# Editing a helical minibinder against the flagellar protein FliS

A tryptophan, bulkiest of the amino acids, sits near the end of the target chain, in a largely helical site that mixes nonpolar and charged side chains. The target is the flagellar protein FliS from Bacillus sp. FJAT-27225, and the binder is a 94-residue minibinder with three helices. Every structure and every verdict on binding here comes from prediction, not measurement.

Target sequence: MDIETLEELLLGNTGLLISLRMGDGVQQVKVSQIIEVIDHLSEEWAESESIPKKAANLFVDLYAAAYSTLGLYSEEEMIRIEDAVDKIMDSVRKCWSDKTV

Starting binder: SRSPKAEEAASRARPKMKKTMQELIELADEGKEDEFEDAAEEYKEIIRDVVEDFIDEIGDLLSDEDLEQAKQTLKDHLDNIPDDVEFMRKLLNR

Computed backbone of the complex, before any changes:
């Protein structure tokens, strides 16, 4: 579970962000795999004062791409996408949430 | 958990994002190019506000150089939004 795995899960040919752009919505297996990788990475980075720039760029891509495509889907699909993004972003925010407590 | 400021920003953005994207689709379907470009700029601003709040959240975790790269990544995405909308609209019309 490393940053290259996260990149493939997001931007690979069957990645989450590519599926969103192609109108295929979110694949729940992909969402679960992404969450697992991010949770592992956030624990790895918890003892650091920084995160890698590649991770930061992937998180920006994830957030921007997901929100930019939402309105193109049916209301039912938008709800599923929003839920998936919220769960992923909960994991992303673990990278810095424990540092303020 | 999401900071109160980030949650407040997302809460304000959600209904605008849904409405503006639906408007973009309608304007494209109607061939109203000038109105589409104006709405596209409005939609970019909505996304910029949301993602810039996120970039601010992670800013302490990044060098100045890496923070600038994150901002450039957002800009590149925003520049592509009109093409993304047209691409997705054509897929939905198949």
């Amino acid at each position: 579970m490393d940053i290259e795995t996260l990149e493939e899960l997001l931007l690979g040919n069957t990645g989450l962000l590519i599926s969103l752009r192609m109108g295929d919505g979110v694949q729940q297996v992909k969402v679960s795999q992404i969450i697992e990788v991010i949770d592992h990475l956030s624990e790895e980075w918890a003892e650091s004062e920084s995160i890698p720039k590649k991770a930061a760029n992937l998180f920006v891509d994830l957030y921007a791409a997901a929100y930019s495509t939402l309105g193109l889907y049916s209301e039912e699909e938008m709800i599923r996408i929003e839920d998936a993004v919220d769960k992923i972003m909960d994991s992303v925010r673990k990278c810095w949430s424990d540092k303020t407590v | 958990s999401r900071s109160p400021k980030a949650e407040e920003a997302a809460s304000r953005a959600r209904p605008k994002m849904k409405k503006t994207m639906q408007e973009l689709i309608e304007l494209a379907d109607e061939g109203k190019e000038d109105e589409f470009e104006d709405a596209a700029e409005e939609y970019k601003e909505i996304i910029r506000d949301v993602v810039e709040d996120f970039i601010d959240e992670i800013g302490d975790l990044l060098s100045d150089e890496d923070l600038e790269q994150a901002k450039q990544t957002l800009k590149d995405h925003l520049d592509n939004i009109p093409d993304d909308v047209e691409f997705m609209r054509k897929l939905l019309n198949r």

Each variant is made from the best design so far, called the parent, and compared with it. Edits always refer to the binder.

## 1. R14Y, Q69H and L92V

This variant scores level with the parent, which is kept. Binder Arg14 only grazes target Glu82, whereas tyrosine rests against both Glu82 and Leu70. The binder's new His69 hydrogen-bonds to target Asn57 and touches Lys53, but the shorter Val92 nearly loses target Leu72. Gains and losses may cancel.

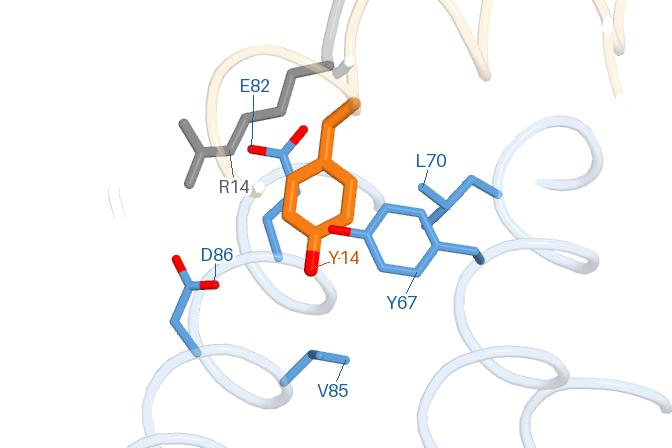
R14Y near target Tyr67, Leu70, Glu82 and Asp86, with the old side chain gray, the new one orange and target residues blue. Only one of the repeated predictions is pictured each time, with dashes for its possible hydrogen bonds; the description keeps to bonds found in a majority of the models.

## 2. Q22L, V85D and M88I

Together these edits are predicted to be very harmful, and they are dropped. Binder positions 22 and 85 have no steady target contact before or after. Binder Met88 lies against target Arg21, Leu72 and Tyr73, and isoleucine holds none of them. Binder Phe87 and Leu91 also leave target Met22, suggesting that this end of the third helix has come loose.

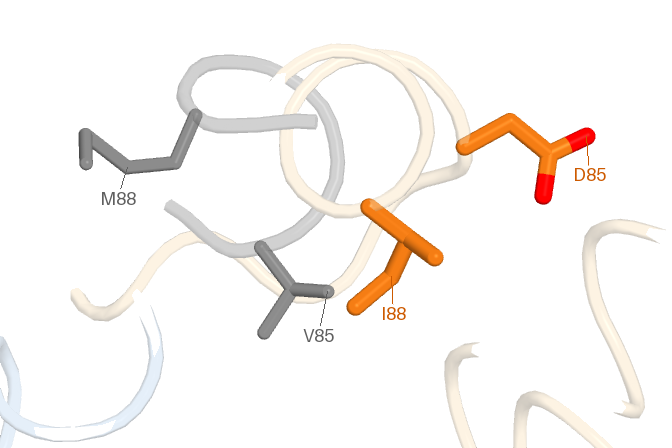
M88I and V85D, with the old binder laid onto the new pose and no target residue close enough to draw.

## 3. K18D and L61Q

The pair is predicted to weaken binding, so the parent stays. Binder residue 18 touches target Met78 with either charge. At binder position 61, leucine contacts target Ile51 and Trp96, while glutamine keeps only Trp96. A polar amide may suit these nonpolar neighbours poorly, though the charge reversal could also contribute. A new salt bridge from binder Asp66 to target Lys53 does not make up the difference.

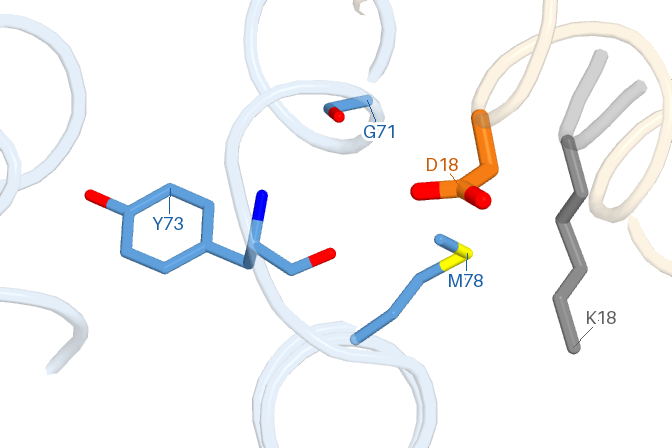
K18D beside target Gly71, Tyr73 and Met78.

## 4. E57I, L61F and L74D

The variant scores far below the parent and is discarded. Binder Glu57 forms a salt bridge with target Arg93 and leans on Trp96; isoleucine does neither. Binder Phe61 keeps target Trp96 but loses Ile51. L74D places a charge at the edge of nonpolar target Val60, where shedding water would be costly. Any of these could account for the drop.

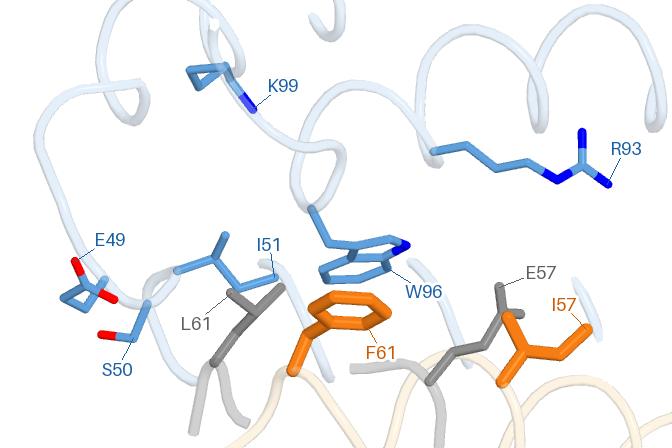
L61F and E57I with target Ile51, Arg93, Trp96 and Lys99.

## 5. M21Q, I81T and L91F

These edits are predicted to impair binding and are not kept. Binder Met21 covers target Gly71 and Leu72. Glutamine hydrogen-bonds to the Gly71 backbone but gives up Leu72, perhaps a poor trade for nonpolar contact. Binder residue 81 loses a faint touch on target Ser68, while residue 91 stays on target Met22.

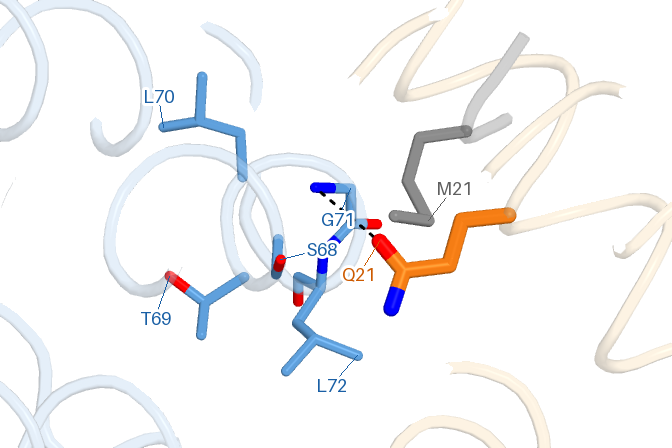
M21Q beside target Ser68, Gly71 and Leu72.

## 6. M88V

Alone, this edit is predicted to be harmful, and methionine stays. Valine keeps target Leu72 but loses Arg21 and Tyr73, and binder Phe87 also slips off target Arg21. A short side chain that branches next to the backbone probably lacks the reach this position needs.

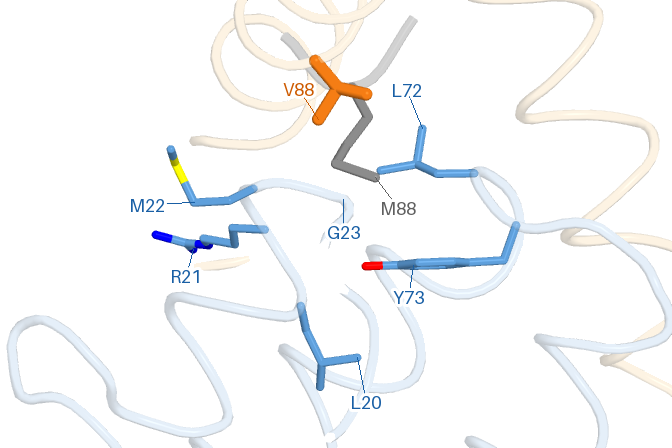
M88V with target Arg21, Met22, Leu72 and Tyr73.

## 7. I25G and L74Y

Predicted binding is about unchanged, and the parent is retained. Glycine removes the contact of binder Ile25 with target Leu72. Binder Tyr74, like the leucine before it, merely brushes target Val60. Binder Met17 also loses target Tyr67, and binder Phe54 loses target Phe59, so some modelled contacts can apparently go at little cost.

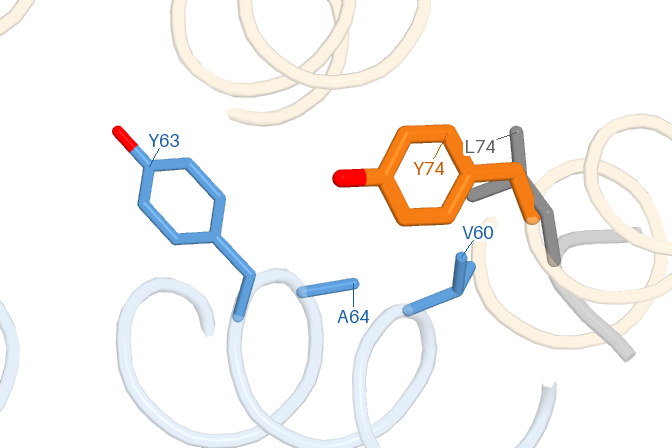
L74Y near target Val60, Tyr63 and Ala64.

## 8. L74I and M88L

This variant is predicted to bind worse and is set aside. Binder Ile74 settles against target Val60, but binder Ile55 loses that same residue. Binder Leu88 keeps target Arg21 and Leu72 while losing Tyr73. Leucine may be an imperfect substitute for the longer methionine, although the two edits cannot be separated.

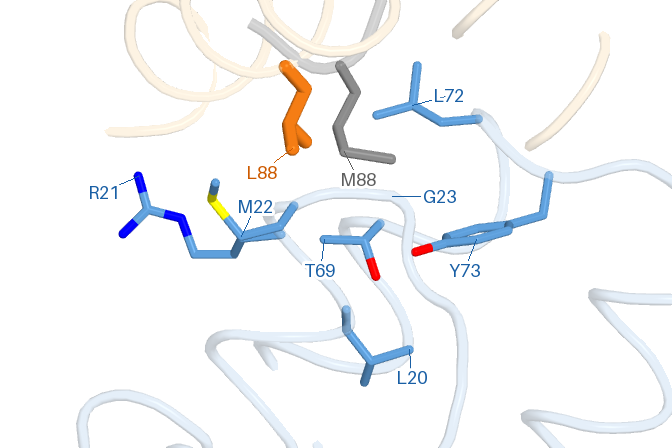
M88L with target Arg21, Thr69, Leu72 and Tyr73.

## 9. F54L, G59S and M88H

The combination is predicted to be harmless but no help, so it is not carried forward. Binder Phe54 nestles among target Phe59, Val60, Tyr63, Met89 and Trp96, of which leucine retains only Phe59 and Tyr63. Binder position 59 makes no steady contact either way. Binder His88 touches target Arg21, Thr69 and Leu72 and hydrogen-bonds to the Arg21 backbone, which may offset the loss at position 54.

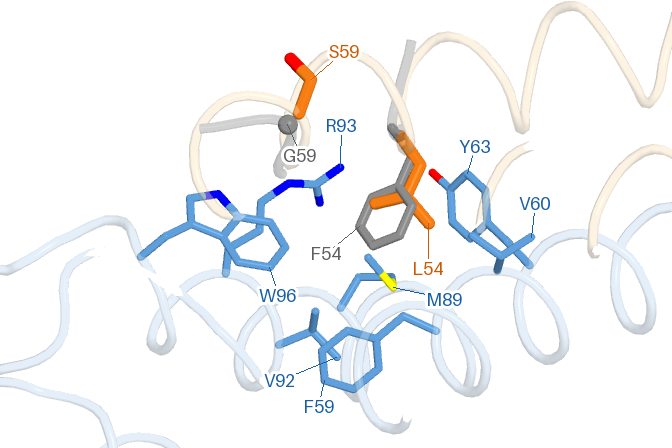
F54L and G59S with target Phe59, Val60, Tyr63, Met89 and Trp96.

## 10. E8A

This edit is predicted to improve binding, and the variant becomes the parent. Neither glutamate nor alanine at binder position 8 has a steady target contact, so direct contacts do not explain the gain. Alanine favors helices and removes a negative charge, and either effect might help the first helix settle.

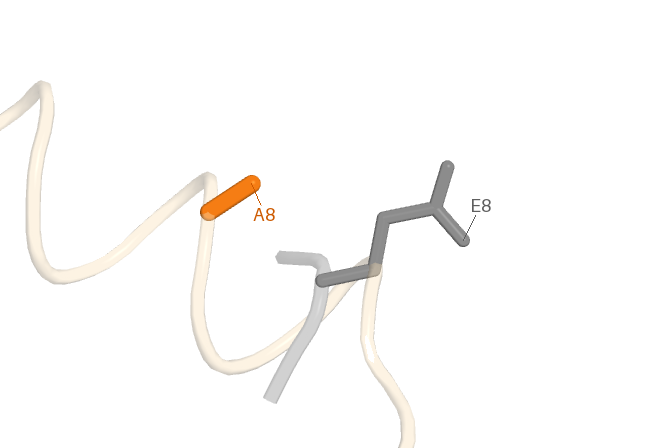
E8A, with no target residue close enough to draw.

## 11. F87Q and M88F

The pair scores far below the new parent and is dropped. In that parent, binder Phe87 lies on target Arg21 and Met22, and binder Met88 on target Leu72. Neither replacement keeps a steady contact, and the salt bridge from binder Asp84 to target Arg21 disappears. Losing one ring and adding another next door may dislodge the whole patch.

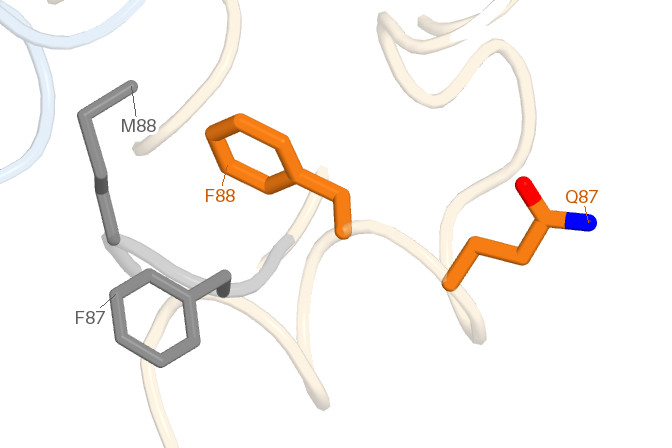
M88F and F87Q, with the old binder laid onto the new pose and no target residue near enough to show.

## 12. M17T and I81Q

These edits are predicted to weaken binding sharply, and the parent stands. Binder Met17 reaches target Tyr67 and Leu70, while threonine reaches neither. Binder residue 81 skims target Ser68 before and after. The lost methionine packing is the visible change, but glutamine might also disturb the binder's own fold.

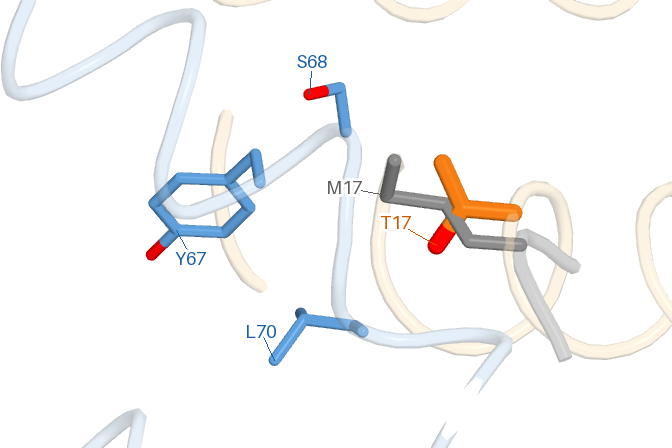
M17T beside target Tyr67, Ser68 and Leu70.

## 13. Y43D and D84S

The variant scores far below the parent and is discarded. Binder Tyr43 normally rests on target Ser68 and hydrogen-bonds to its backbone, while binder Asp84 pairs with target Arg21. Aspartate lacks tyrosine's reach, and serine lacks the charge for a salt bridge. The edited complex is too uncertain in the model for its contacts to be read.

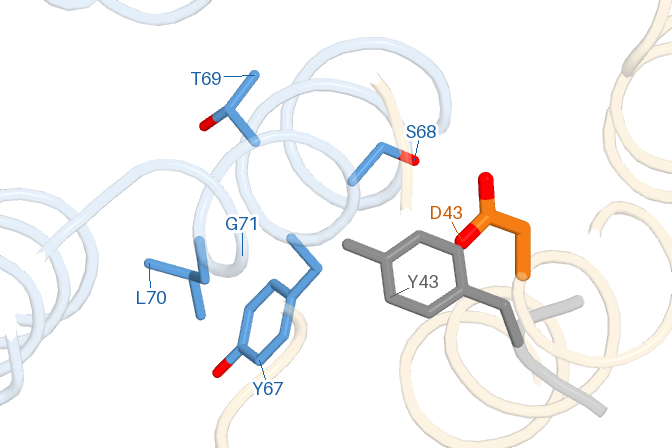
Y43D with target Tyr67, Ser68, Thr69 and Gly71.

## 14. I47L and T73L

Predicted binding hardly moves, and neither edit is kept. Binder residue 47 shifts from target Ser68 to Ala64. Binder Thr73 hydrogen-bonds to target Asn57 and touches Val60, whereas leucine simply packs against both. That hydrogen bond may be dispensable, though a new one from binder Arg14 to target Tyr67 could mask its loss.

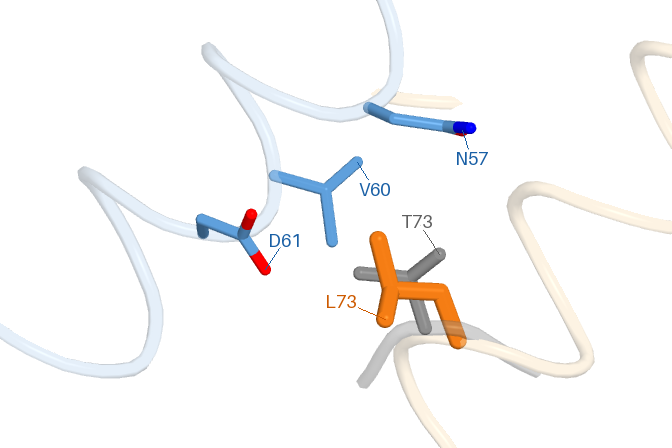
T73L beside target Asn57, Val60 and Asp61.

## 15. I58M and L61Y

This pair is predicted to strengthen binding, and both edits enter the parent. Binder Ile58 touches only target Trp96, while the longer, flexible methionine also reaches Ile51, Ala56 and Phe59. Binder Tyr61 preserves leucine's backbone hydrogen bond with target Ile51 and its contact with Trp96, and adds Lys99. Binder Glu57 gains a hydrogen bond to target Trp96. Fuller packing around the tryptophan is a plausible cause, though neither edit is tested alone.

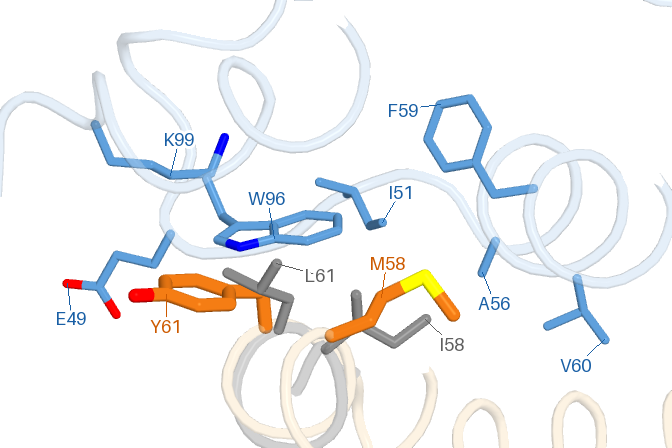
L61Y and I58M with target Ile51, Ala56, Phe59, Trp96 and Lys99.

## 16. I47A, M58Q and D66P

The variant is predicted to bind much worse, so the parent is kept. Binder Gln58 touches and hydrogen-bonds to target Trp96 but abandons Ile51, Ala56 and Phe59, suggesting that length alone is not enough in this nonpolar pocket. Binder Ala47 loses target Ser68 and only grazes Tyr67. Binder Pro66 loses target Lys53 and may strain its helix, so the cause could be shared.

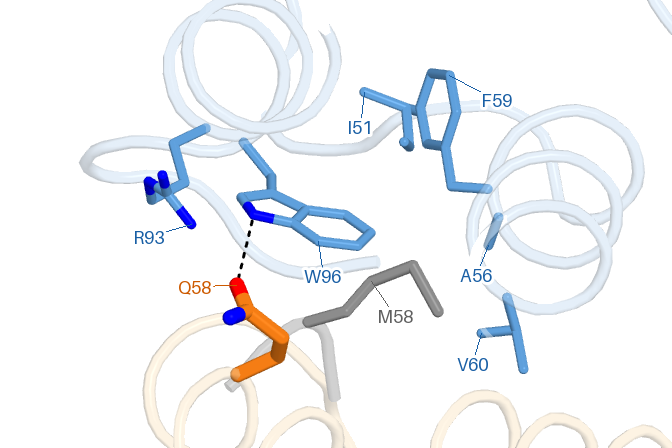
M58Q with target Ile51, Ala56, Phe59 and Trp96.

## 17. M88Q

On its own, this edit is predicted to be harmless, but without a gain methionine stays. Glutamine lies against target Leu72 just as methionine does. Set beside the valine and histidine variants, this suggests that reach and shape matter more than nonpolar character at binder position 88.

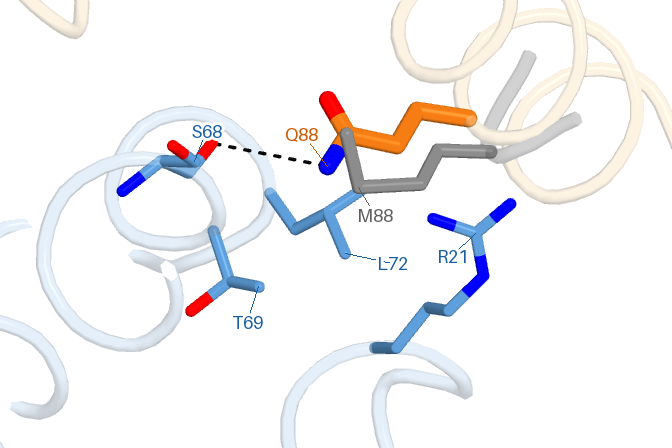
M88Q with target Arg21, Ser68, Thr69 and Leu72.

## 18. R2K and M21K

These edits are predicted to impair binding and are dropped. Binder Arg2 forms salt bridges with target Glu82 and Asp86, whereas lysine only touches Asp86. Binder Lys21 stays on target Gly71 and hydrogen-bonds to the Ser68 backbone, but binder Lys18 loses its bond to the target Tyr73 backbone. As with M21Q, a polar replacement for binder Met21 adds a hydrogen bond in a variant that scores lower.

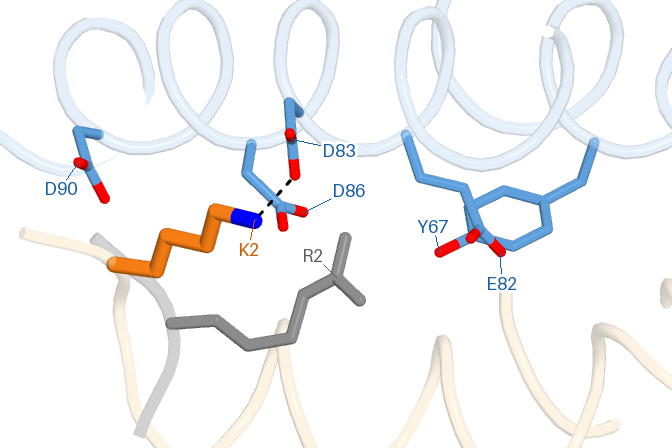
R2K near target Glu82, Asp83, Asp86 and Asp90.

## 19. R2Y, R14M and T73V

This variant scores above the parent and replaces it. Binder residue 2 gives up its salt bridges to target Glu82 and Asp86; as tyrosine, it lies against Asp90, Arg93 and Lys94, with its backbone hydrogen-bonded to Asp90. Binder Met14 keeps arginine's packing on target Met78, Ile79 and Glu82 without the salt bridge. Binder Val73 contacts target Asn57 and Val60 without threonine's hydrogen bond. Binder Ser3 also gains target Arg93, and binder Ala10 gains target Tyr67. New packing appears to outweigh the lost polar bonds, but no single edit can take the credit.

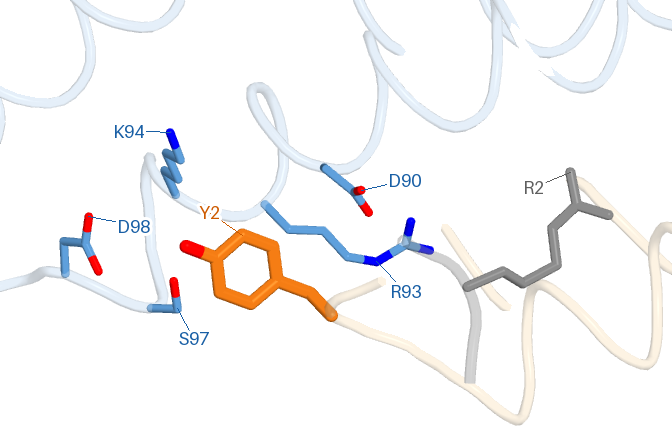
R2Y with target Asp90, Arg93 and Lys94, the old binder laid onto the new pose.

## The final design

The best design overall is variant 19, carrying R2Y, E8A, R14M, I58M, L61Y and T73V. It is predicted to bind far better than the starting binder, and its interface is modelled with confidence.

Final binder: SYSPKAEAAASRAMPKMKKTMQELIELADEGKEDEFEDAAEEYKEIIRDVVEDFIDEMGDYLSDEDLEQAKQVLKDHLDNIPDDVEFMRKLLNR

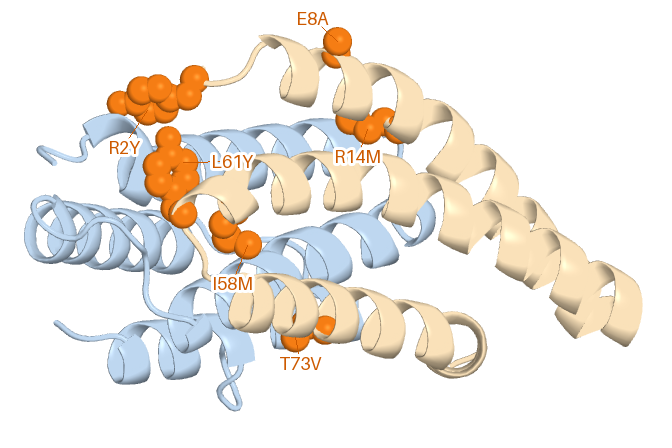
The final complex, with the target pale blue, the binder pale orange and side chains that differ from the start as orange spheres.

## What the target wants

The predictions favor generous packing around target Trp96. Binder Met58 reaches the neighbouring nonpolar pocket, Tyr61 extends toward target Lys99, and Glu57 supplies a negative partner for target Arg93. Binder Phe54 packs alongside them, although leucine is tolerated there in one combination.

In the middle of the site, the predictions favor keeping the long nonpolar side chains of binder Met17 and Met21 on target Tyr67 and Gly71, and the hydrogen-bonding ring of binder Tyr43 at target Ser68. Around target Arg21, Met22 and Leu72, they favor acidic binder Asp84, aromatic Phe87, and methionine or the similarly shaped glutamine at position 88. Tyrosine at binder position 2, methionine at 14 and valine at 73 are favored as a set. Most of these preferences rest on combined edits; only alanine at binder position 8, away from the target, is favored as a single edit.

The predictions argue against short, branched side chains at binder position 88 and, less directly, against glutamine at 58 or 61, polar replacements at 17 or 21, and removing the acids that pair with target Arg21 and Arg93. An added hydrogen bond is not in itself a predicted gain, especially when nonpolar packing is lost with it.